Mutating an antibody Fv against an EfeO-type cupredoxin-like protein

The target is an EfeO-type cupredoxin-like domain-containing protein from Chromobacteriaceae.

Target sequence: MRTLLASALMVFAVSSYAADADSFTLNLTDKGFEPASLEVPAGKPFKVMVNNQTKKTAEFESKQLHKEKVVAAGKSVSVSFAALKAGTYNFVDEYNEDKAKGTIVAK

Starting Fv, with VH and VL each numbered sequentially: VH: QVQLVQSGAEVKKPGASVKVSCKASGYTFTDFFLHWVRQAPGQGLEWMGRINPDSGSAKYAPRLQDRVTMTRDTSTSTVYMELSSLRSEDTAVYYCARLDIPSEDVGDYWGQGTTVTVSS VL: DVVMTQSPLSLPVTLGQPASISCKSSQSSPDGDNDQLLNWFQQRPGQSPRRLIYEGSKRDSGVPDRFSGSGSGTDFTLKISRVEAEDVGVYYCMQKSFGLYTFGQGTRLEIK

Backbone model:
């Protein structure tokens, strides 16, 4: 409901899009994810914008977080997360698992 | 234009192995997974597995993982599927396919199919 | 393992009438959004399969607009607004889940 309150000021709720949930960025490059370790507040819902800056299809994937999002070459997707307990959570790009992996660290 | 061209029909005895090839052209071979899907006579489609041609890494359907191996040769843009310890129920048409979820107007592409017959 | 259950398995339809095919997944989407992971395929008699719908509802290139996909969670539907003779064939849903792919049993569409 509070996420939807961004709608009372929908244009206001707006740019950077952090009004109801923190928003973070992961850039997928030919060298892998940047940053490779993303820090987020524990106990708060959040969103991650995954920007695929490569020339091939990618997939943000975490079995621990039950997330699986395909990201077309040169495109971006938003991945929503429930509040996490403090801890470290793994993710990979399924299309490049050896080189493109990282962690979300909830503190 | 994208093409997937498979090797010819095979007749095998139970207990043997079969290796089917799929040669890709018309796109960057290492950018997309290639999948193997089979269809027994009068039956539905069964996903067997897929390979990432860039790394050579493969994932297999749990029912088949003990008998199937997928490999590739990047110099010839070819993937291979090998199924061992053949049984009569492995009689099927075997397809390779590019089934990636498209970012734009990228369709799916299927090989012509390879008939494998397992009989004594 | 994900099991995809289609209904009906056989679907006789009068030309020009609508058709509807259901696909149910045995598991909820890992990310809570199954539409990105669900596809519909058509296999005409004697042919290789062809994708009709990707991401639950998006038509693939060259697919007529009489085909539409909908649904979320575990329940998905393929609709044909007006069945034509060329629509005869078997229709499959397929779901991806953490690198594994699963087809439904298929729905045979026939003109009665």
């Amino acid at each position: 409901m509070r996420t939807l309150l961004a709608s009372a000021l929908m244009v206001f709720a707006v740019s950077s899009y952090a009004a109801d949930a923190d928003s973070f960025t992961l850039n997928l490059t030919d060298k892998g994810f940047e940053p490779a370790s993303l820090e987020v507040p524990a106990g708060k819902p959040f969103k991650v914008m995954v920007n695929n800056q490569t020339k091939k299809t990618a997939e943000f994937e975490s079995k621990q977080l039950h997330k699986e999002k395909v990201v077309a070459a040169g495109k971006s997707v938003s991945v929503s997360f429930a509040a996490l307990k403090a801890g470290t959570y793994n993710f990979v790009d399924e299309y490049n698992e050896d080189k493109a992996k990282g962690t979300i660290v909830a503190k | 234009q994208v093409q997937l061209v498979q090797s010819g029909a095979e007749v095998k005895k139970p207990g043997a192995s079969v290796k089917v090839s799929c040669k890709a052209s018309g796109y960057t071979f290492t950018d997309f997974f290639l999948h193997w899907v089979r269809q027994a006579p009068g039956q539905g489609l069964e996903w067997m597995g897929r390979i990432n041609p860039d790394s050579g890494s493969a994932k297999y359907a749990p029912r088949l993982q003990d008998r199937v191996t997928m490999t590739r040769d990047t110099s010839t843009s070819t993937v291979y599927m090998e199924l061992s310890s053949l049984r009569s129920e492995d009689t099927a048409v075997y397809y390779c396919a590019r089934l990636d979820i498209p970012s734009e107007d990228v369709g799916d592409y299927w090989g012509q199919g390879t008939t494998v017959t397992v009989s004594s | 393992d994900v099991v995809m259950t289609q209904s009906p398995l056989s679907l006789p339809v009068t030309l020009g009438q609508p058709a509807s095919i259901s696909c149910k997944s045995s598991q909820s989407s890992p990310d809570g959004d199954n539409d990105q992971l669900l596809n519909w395929f058509q296999q005409r008699p004697g042919q290789s399969p062809r994708r009709l719908i990707y991401e639950g509802s998006k038509r693939d290139s060259g697919v007529p607009d009489r085909f539409s996909g909908s649904g979320s969670g575990t329940d998905f539907t393929l609709k044909i607004s007006r069945v034509e003779a060329e629509d005869v064939g078997v229709y499959y849903c397929m779901q991806k889940s953490f690198g594994l792919y699963t087809f439904g049993q298929g729905t045979r569409l026939e003109i009665k």

All structures here, and all judgments of whether a mutation strengthens, weakens or preserves binding, are computed rather than measured.

1. In the starting design, our first parent, VH D31 rests against target K56, VH F33 against target E94 and Y95, and VL S97 grazes target E68. Do VH D31->Y, VH F33->H and VL S97->R together reduce binding? Prediction: No, binding holds. The tyrosine spans target K55 and K56, the histidine keeps only Y95, and the arginine still just grazes E68. VH K59 gains a salt bridge to target E94 while several VL contacts lapse, so gains and losses may cancel. The parent stays.

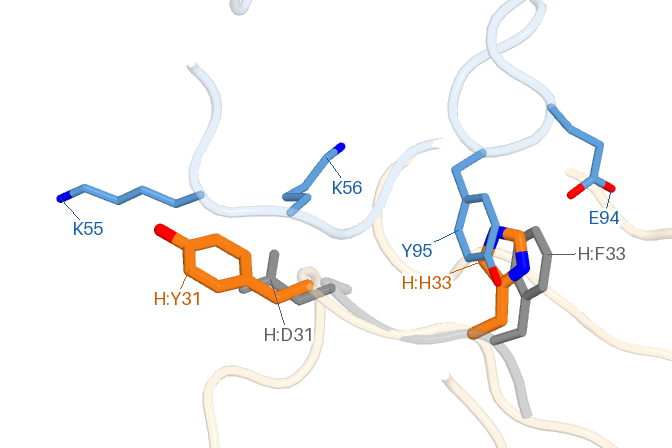
VH D31->Y and VH F33->H beside target K55, K56, E94 and Y95, with old side chains gray, new ones orange and target residues blue. These views use one predicted model apiece and draw its polar contacts as dashes; only those that persist from model to model count as bonds in the text.

2. VL D35 has no lasting contact with the target. Does VL D35->Q make the association less stable? Prediction: No, stability is about the same. Glutamine finds no partner either, which probably explains why removing the charge matters little, although VH F33 slips off target E94. We keep the parent.

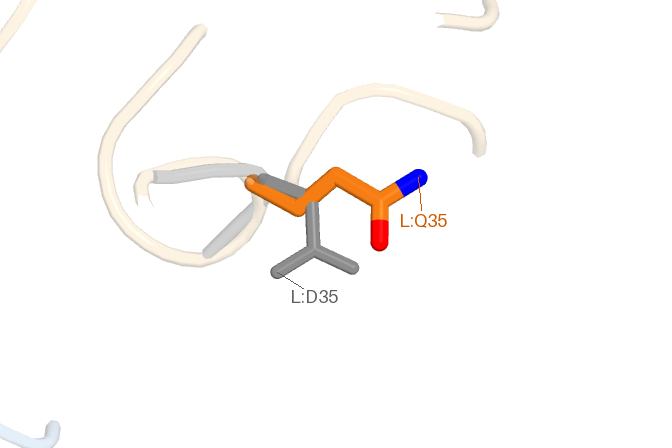
VL D35->Q, with no target residue near enough to draw.

3. VL D31 brushes target K67 and K69. VL F98 nestles among target E61, K63, H66, K67 and E68, its backbone hydrogen-bonded to E68. Is VL D31->Y with VL F98->R positive, negative or null for affinity? Prediction: Strongly negative, most likely. The pose shifts, and the tyrosine lies against target Q64, L65, L84 and Y89. The arginine keeps the backbone bond and hydrogen-bonds to target H66, but retains close packing only with K63. Losing the ring is a plausible cost, though either mutation could be responsible. Neither is kept.

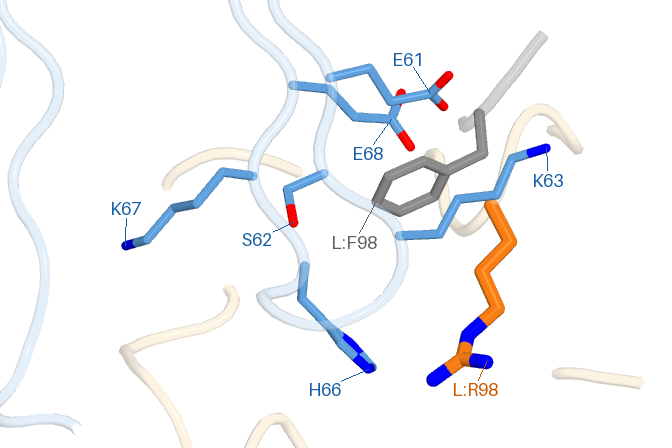
VL F98->R among target E61, K63, H66, K67 and E68.

4. VL S97 only skims target E68. Is the interaction likely to be reinforced by VL S97->R alone? Prediction: No, likely left as is. Arginine does form a salt bridge with target E68, but the attraction may only repay the cost of immobilizing a long side chain and stripping water from the charges. The parent is unchanged.

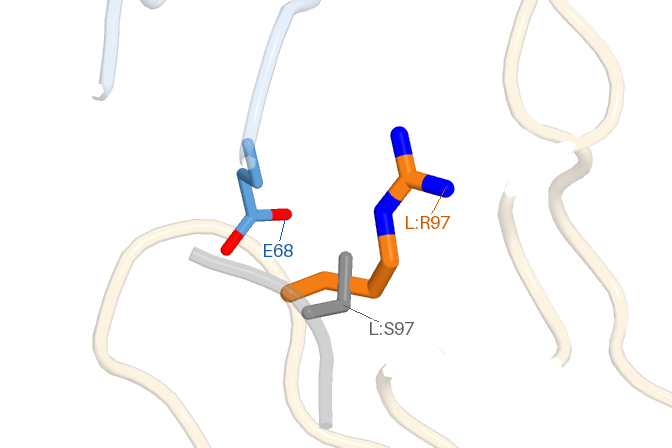
VL S97->R beside target E68.

5. VL D33 forms a salt bridge with target K69, and VL F98 covers the patch around target H66. Is the mutant with VL D33->Q and VL F98->V better, worse or tied? Prediction: Far worse. No reliable bound arrangement emerges, so we cannot read new contacts. Giving up a charge pair and a broad aromatic surface together may leave VL too little grip. The mutant is dropped.

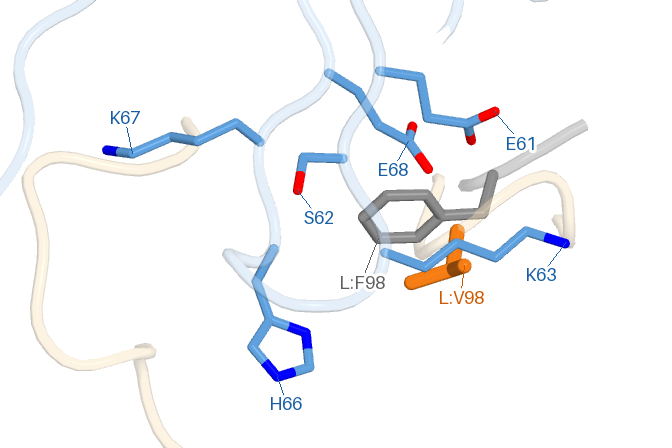
VL F98->V with target E61, K63, H66, K67 and E68.

6. VH T30 makes glancing contact with target K56. Is the VH T30->M mutant expected to bind more strongly? Prediction: No, it appears comparable. Methionine engages that lysine no more closely, and VH S103 leaves target A72. The longer side chain seems to find nothing to bury itself against, and the parent stands.

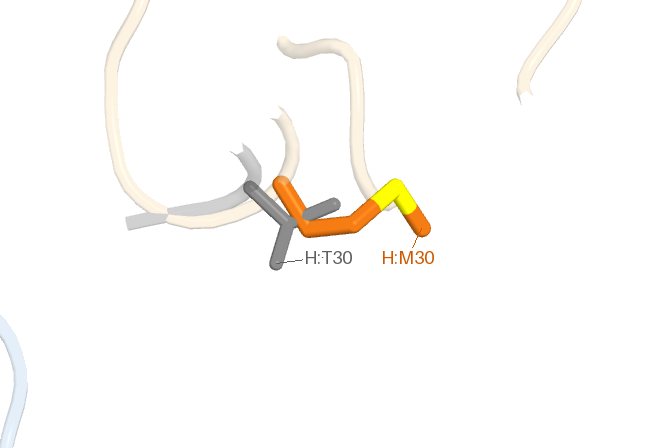
VH T30->M, with no target residue within drawing range.

7. Recall that VH D31 meets target K56 and VH F33 meets target E94 and Y95, while VH I101 lightly touches target T57. Do VH D31->Y, VH F33->H and VH I101->V reduce binding? Prediction: No, they increase it. Tyrosine lies along target K55 and K56, histidine keeps both E94 and Y95, and valine brushes T57 and V70. VH K59 gains a salt bridge to target E94, while VL K96 loses its bridge to E68. Mutant 1 shared the first two mutations and tied, so the smaller valine, or the absence of VL R97, may let them settle better. This becomes the parent.

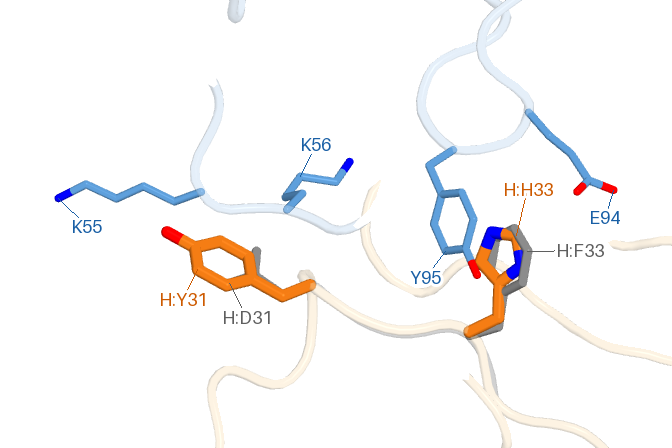
VH D31->Y and VH F33->H with target K55, K56, E94 and Y95.

8. VH Y31 now lies along target K55 and K56, and VH F32 grazes target T57. Do VH Y31->R and VH F32->R make the association less stable? Prediction: Yes, it becomes less stable. VH R31 still meets both lysines and adds a hydrogen bond to the target K55 backbone, while VH R32 remains marginal. Placing extra positive charge near lysines probably outweighs that bond, though losing the rings may also unsettle the loop. We keep the parent.

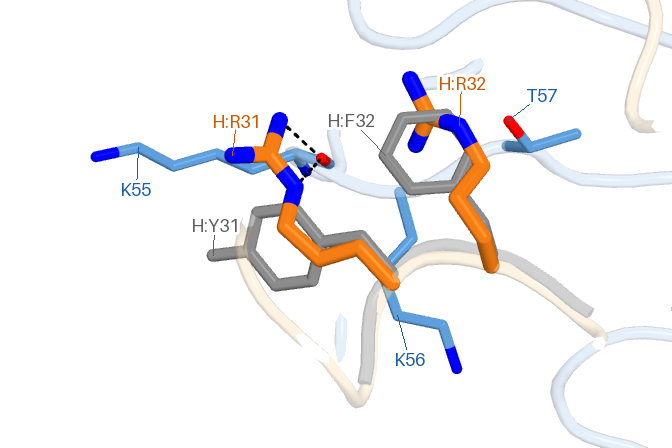
VH Y31->R and VH F32->R near target K55, K56 and T57.

9. Neither VH P102 nor VL D35 holds a persistent target contact. How should we rate VH P102->V with VL D35->Q for affinity: positive, negative or null? Prediction: Positive, most likely. Valine settles against target V70, while glutamine remains unengaged. VH H33 gains a hydrogen bond to the target Y95 backbone and VH D100 one to target T57, each giving up some packing. Since the glutamine alone was neutral in mutant 2, valine is the likelier contributor, perhaps by adding nonpolar contact and lifting proline's constraint on CDR-H3. Both mutations enter the new parent.

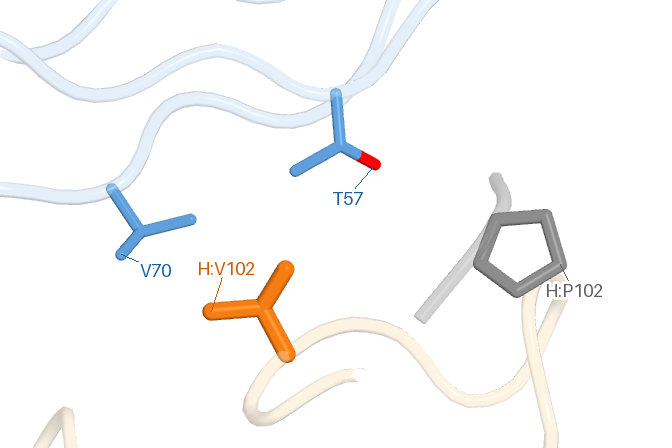
VH P102->V near target T57 and V70, with the old binder laid onto the new pose.

10. VH K59 forms salt bridges with target E94 and E97. Is VH K59->W likely to reinforce the interaction? Prediction: No, it is likely undermined. Tryptophan leans on target E97 but cannot pair with either charge. New links from VL K96 to target E68 and from the VL G99 backbone to target E94 apparently fail to compensate, suggesting that this acidic patch favors a cation over bulk. Lysine stays.

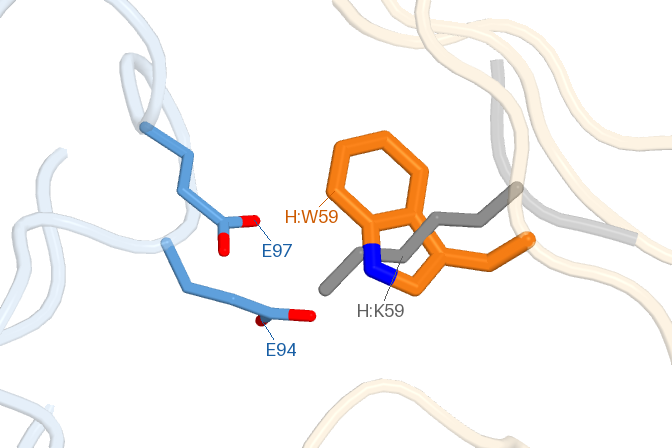
VH K59->W beside target E94 and E97.

11. VH Y31 contacts target K55 and K56, and VH S57 just reaches target D98. Which tag fits VH Y31->E with VH S57->Y: better, worse or tie? Prediction: Tie. Glutamate keeps only target K56, while the new tyrosine rests against target E97 and hydrogen-bonds to it. VL Q35 also takes over from VL Q36 in bonding to the target V70 backbone. Contacts seem to be traded about evenly, and the parent remains.

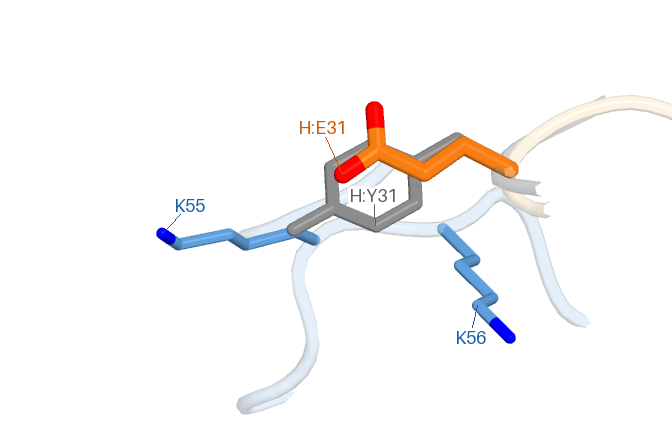
VH Y31->E beside target K55 and K56.

12. VL S28 skims target H66, and VL L37 sits against target E68. Is the mutant with VL S28->N and VL L37->Y expected to bind more strongly? Prediction: No, it appears to bind more weakly. Asparagine has no stable partner, but tyrosine hydrogen-bonds to target E59 and the backbone of E68, K69 and V70, while VL Q36 loses its hold on V70. The richer contacts do not explain the decline, though crowding or the cost of burying polar groups might. Neither mutation is kept.

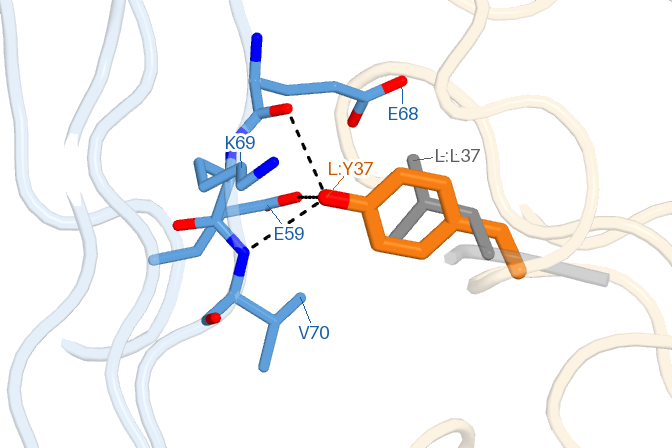
VL L37->Y among target E59, E68, K69 and V70.

13. VH E104 and VL D60 make no sustained target contact, and VL S97 grazes target E68. Do VH E104->D, VL D60->A and VL S97->R reduce binding? Prediction: Yes, they reduce it. None of the new residues engages more closely. Yet VH H33 and VH D100 lose their hydrogen bonds to target Y95 and T57, and VH V102 moves from target V70 to T57. The arginine was harmless in an earlier parent, so an indirect disturbance of CDR-H3 by the other mutations is plausible. The parent stays.

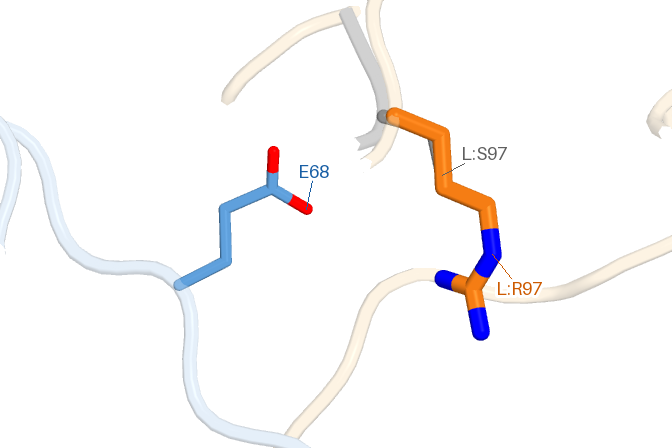
VL S97->R next to target E68.

14. VH D105, in CDR-H3, has no regular partner on the target. Does VH D105->P make the association less stable? Prediction: Yes, far less stable. Proline makes no lasting contact either, but the hydrogen bonds from VH H33 to target Y95 and VH D100 to target T57 vanish, and VL K96 no longer rests on Y95. Proline restricts the backbone and lacks an amide hydrogen, so it probably distorts a loop that positions other residues. We keep aspartate.

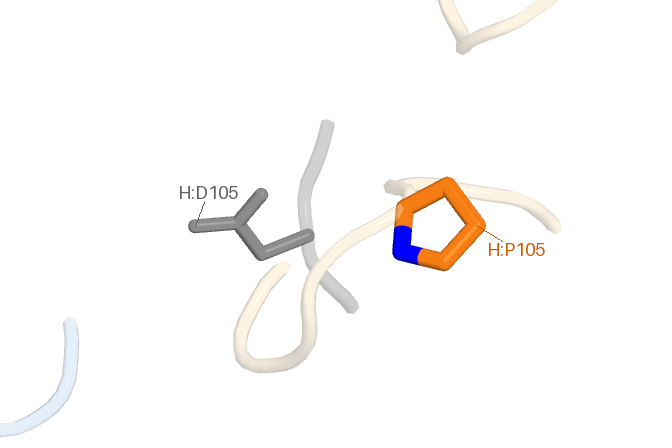
VH D105->P, with no target residue close enough to show.

15. VH N52 hydrogen-bonds to the target Y95 backbone, VH D100 bonds to and rests on target T57, and VL F98 covers its usual patch. Are VH N52->G, VH D100->N and VL F98->Y together positive, negative or null for affinity? Prediction: Negative, most likely. Glycine loses contact, asparagine keeps only the hydrogen bond, and tyrosine holds target E61, K63 and E68 but releases H66 and K67. VL D31 also loses a salt bridge to target K67. These losses may add up, and we cannot single out a culprit. The mutant is set aside.

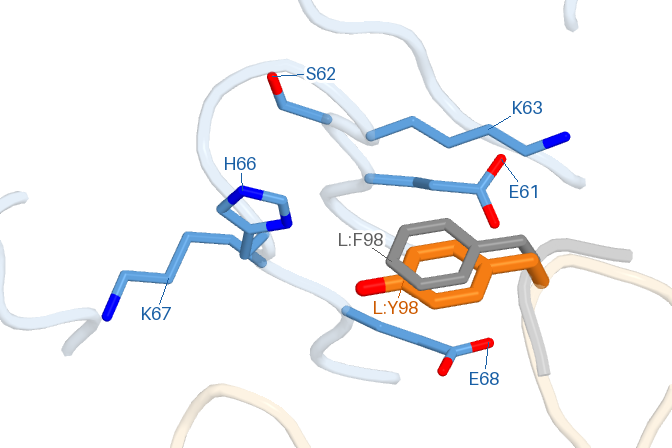
VL F98->Y among target E61, K63, H66, K67 and E68.

16. VH S55 brushes target D98, VL Q36 lies against target K69 and V70 and bonds to the V70 backbone, and VL F98 sits over the target H66 patch. Are VH S55->R, VL Q36->M and VL F98->H likely to reinforce the interaction? Prediction: No, it is likely undermined severely. The binder shifts, methionine disengages, histidine only grazes target E61 and K63, and arginine remains at the fringe of D98. Losing both VL footholds is a likely cause, though the mutations are not separated. None is retained.

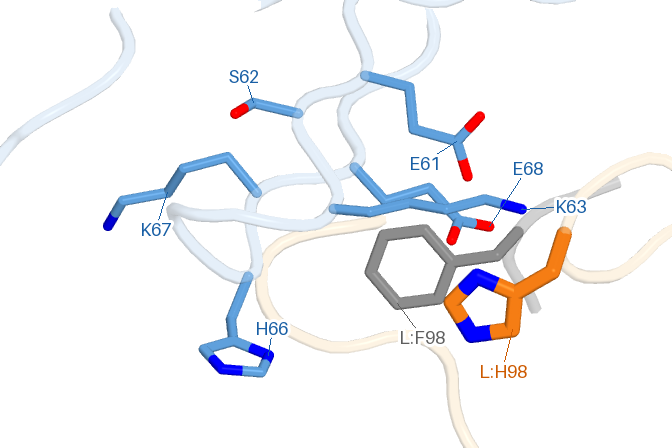
VL F98->H with target E61, K63, H66, K67 and E68.

17. Next to VL F98 and its broad contact around target H66, VL G99 lightly touches target E61 and E94. Is VL F98->Y with VL G99->N better, worse or a tie? Prediction: Much worse. Tyrosine keeps target K63 and E68 and hydrogen-bonds to H66, but loses E61 and K67, and asparagine finds no partner. VH H33, K59 and D100 all lose polar links to the target. Mutant 15 carried the same tyrosine and suffered less, hinting that this loop needs glycine's small size or flexibility. The parent stands.

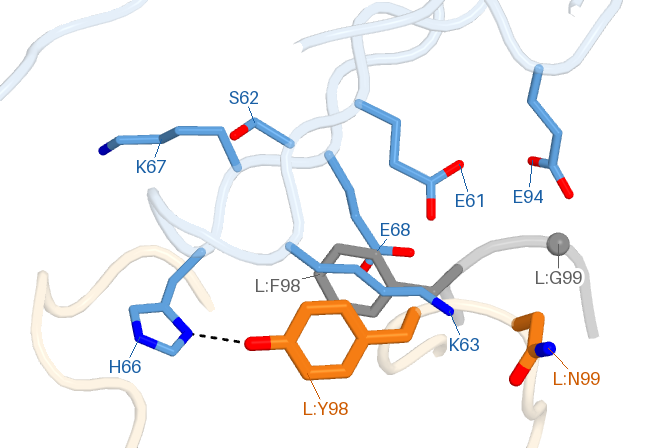
VL F98->Y and VL G99->N near target E61, K63, H66, K67, E68 and E94.

18. VH S55 has only a faint contact with target D98. Is the VH S55->G mutant expected to bind more strongly? Prediction: Yes, it appears to. The pose shifts, and the glycine backbone hydrogen-bonds to target D98. VH Y31 leaves target K55 and bonds to D30 and K56, while VH N52 gives up target Y95 and VH D54 its salt bridge with K56. Glycine probably lets CDR-H2 turn closer to the target. This mutation is kept.

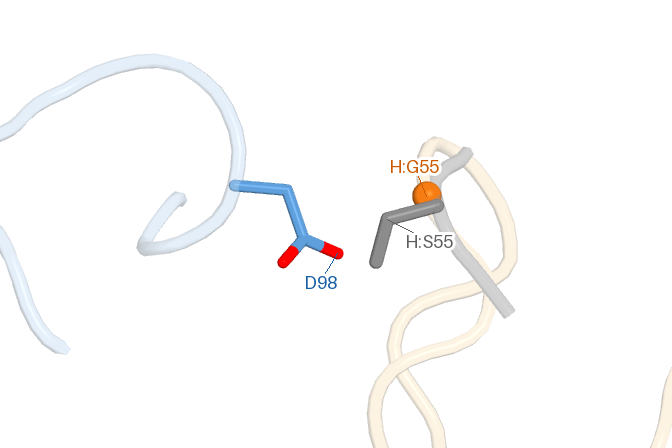
VH S55->G beside target D98, with the old binder laid onto the new pose.

Mutant 18 is the best design overall, predicted to bind far better than the start and with a confidently modelled interface. It carries VH D31->Y, F33->H, S55->G, I101->V and P102->V, plus VL D35->Q.

Final sequence: VH: QVQLVQSGAEVKKPGASVKVSCKASGYTFTYFHLHWVRQAPGQGLEWMGRINPDGGSAKYAPRLQDRVTMTRDTSTSTVYMELSSLRSEDTAVYYCARLDVVSEDVGDYWGQGTTVTVSS VL: DVVMTQSPLSLPVTLGQPASISCKSSQSSPDGDNQQLLNWFQQRPGQSPRRLIYEGSKRDSGVPDRFSGSGSGTDFTLKISRVEAEDVGVYYCMQKSFGLYTFGQGTRLEIK

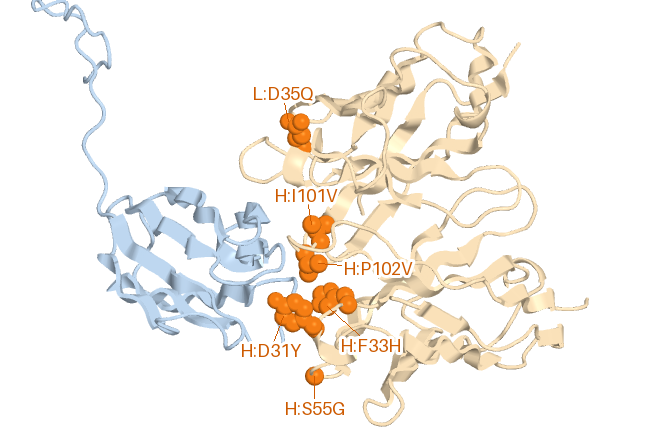
The whole final complex, with the target pale blue, the binder pale orange and side chains that differ from the start as orange spheres.

So what does this target want from a binder? On VL, the predictions favor phenylalanine at 98, spread across target E61, K63 and H66 to E68, with glycine beside it at 99. Every mutant replacing that phenylalanine fares worse, although none replaces it alone. They also favor cations facing the target's glutamates: in the final model VH K59 pairs with E61 and E94, VH R50 with E94 and E97, and VL K96 with E59 and E94. Of these, only VH K59 is tested directly.

On the VH loops, the predictions favor glycine at 55, where the backbone joins VH N52 and S57 in bonding to target D98. They also favor, as a set, tyrosine at VH 31 against target D30 and K56, histidine at VH 33 against target Y95 and E97, and valines at VH 101 and 102. That stretch of CDR-H3 ends up along target K55 to T57, held by backbone hydrogen bonds and a salt bridge from VH D100 to K56.

The predictions argue against proline at VH 105, tryptophan at VH 59, and paired arginines at VH 31 and 32 near the target's lysines. They give no automatic reward for an added salt bridge or hydrogen bond, and they suggest protecting loop shape even at positions that do not touch the target.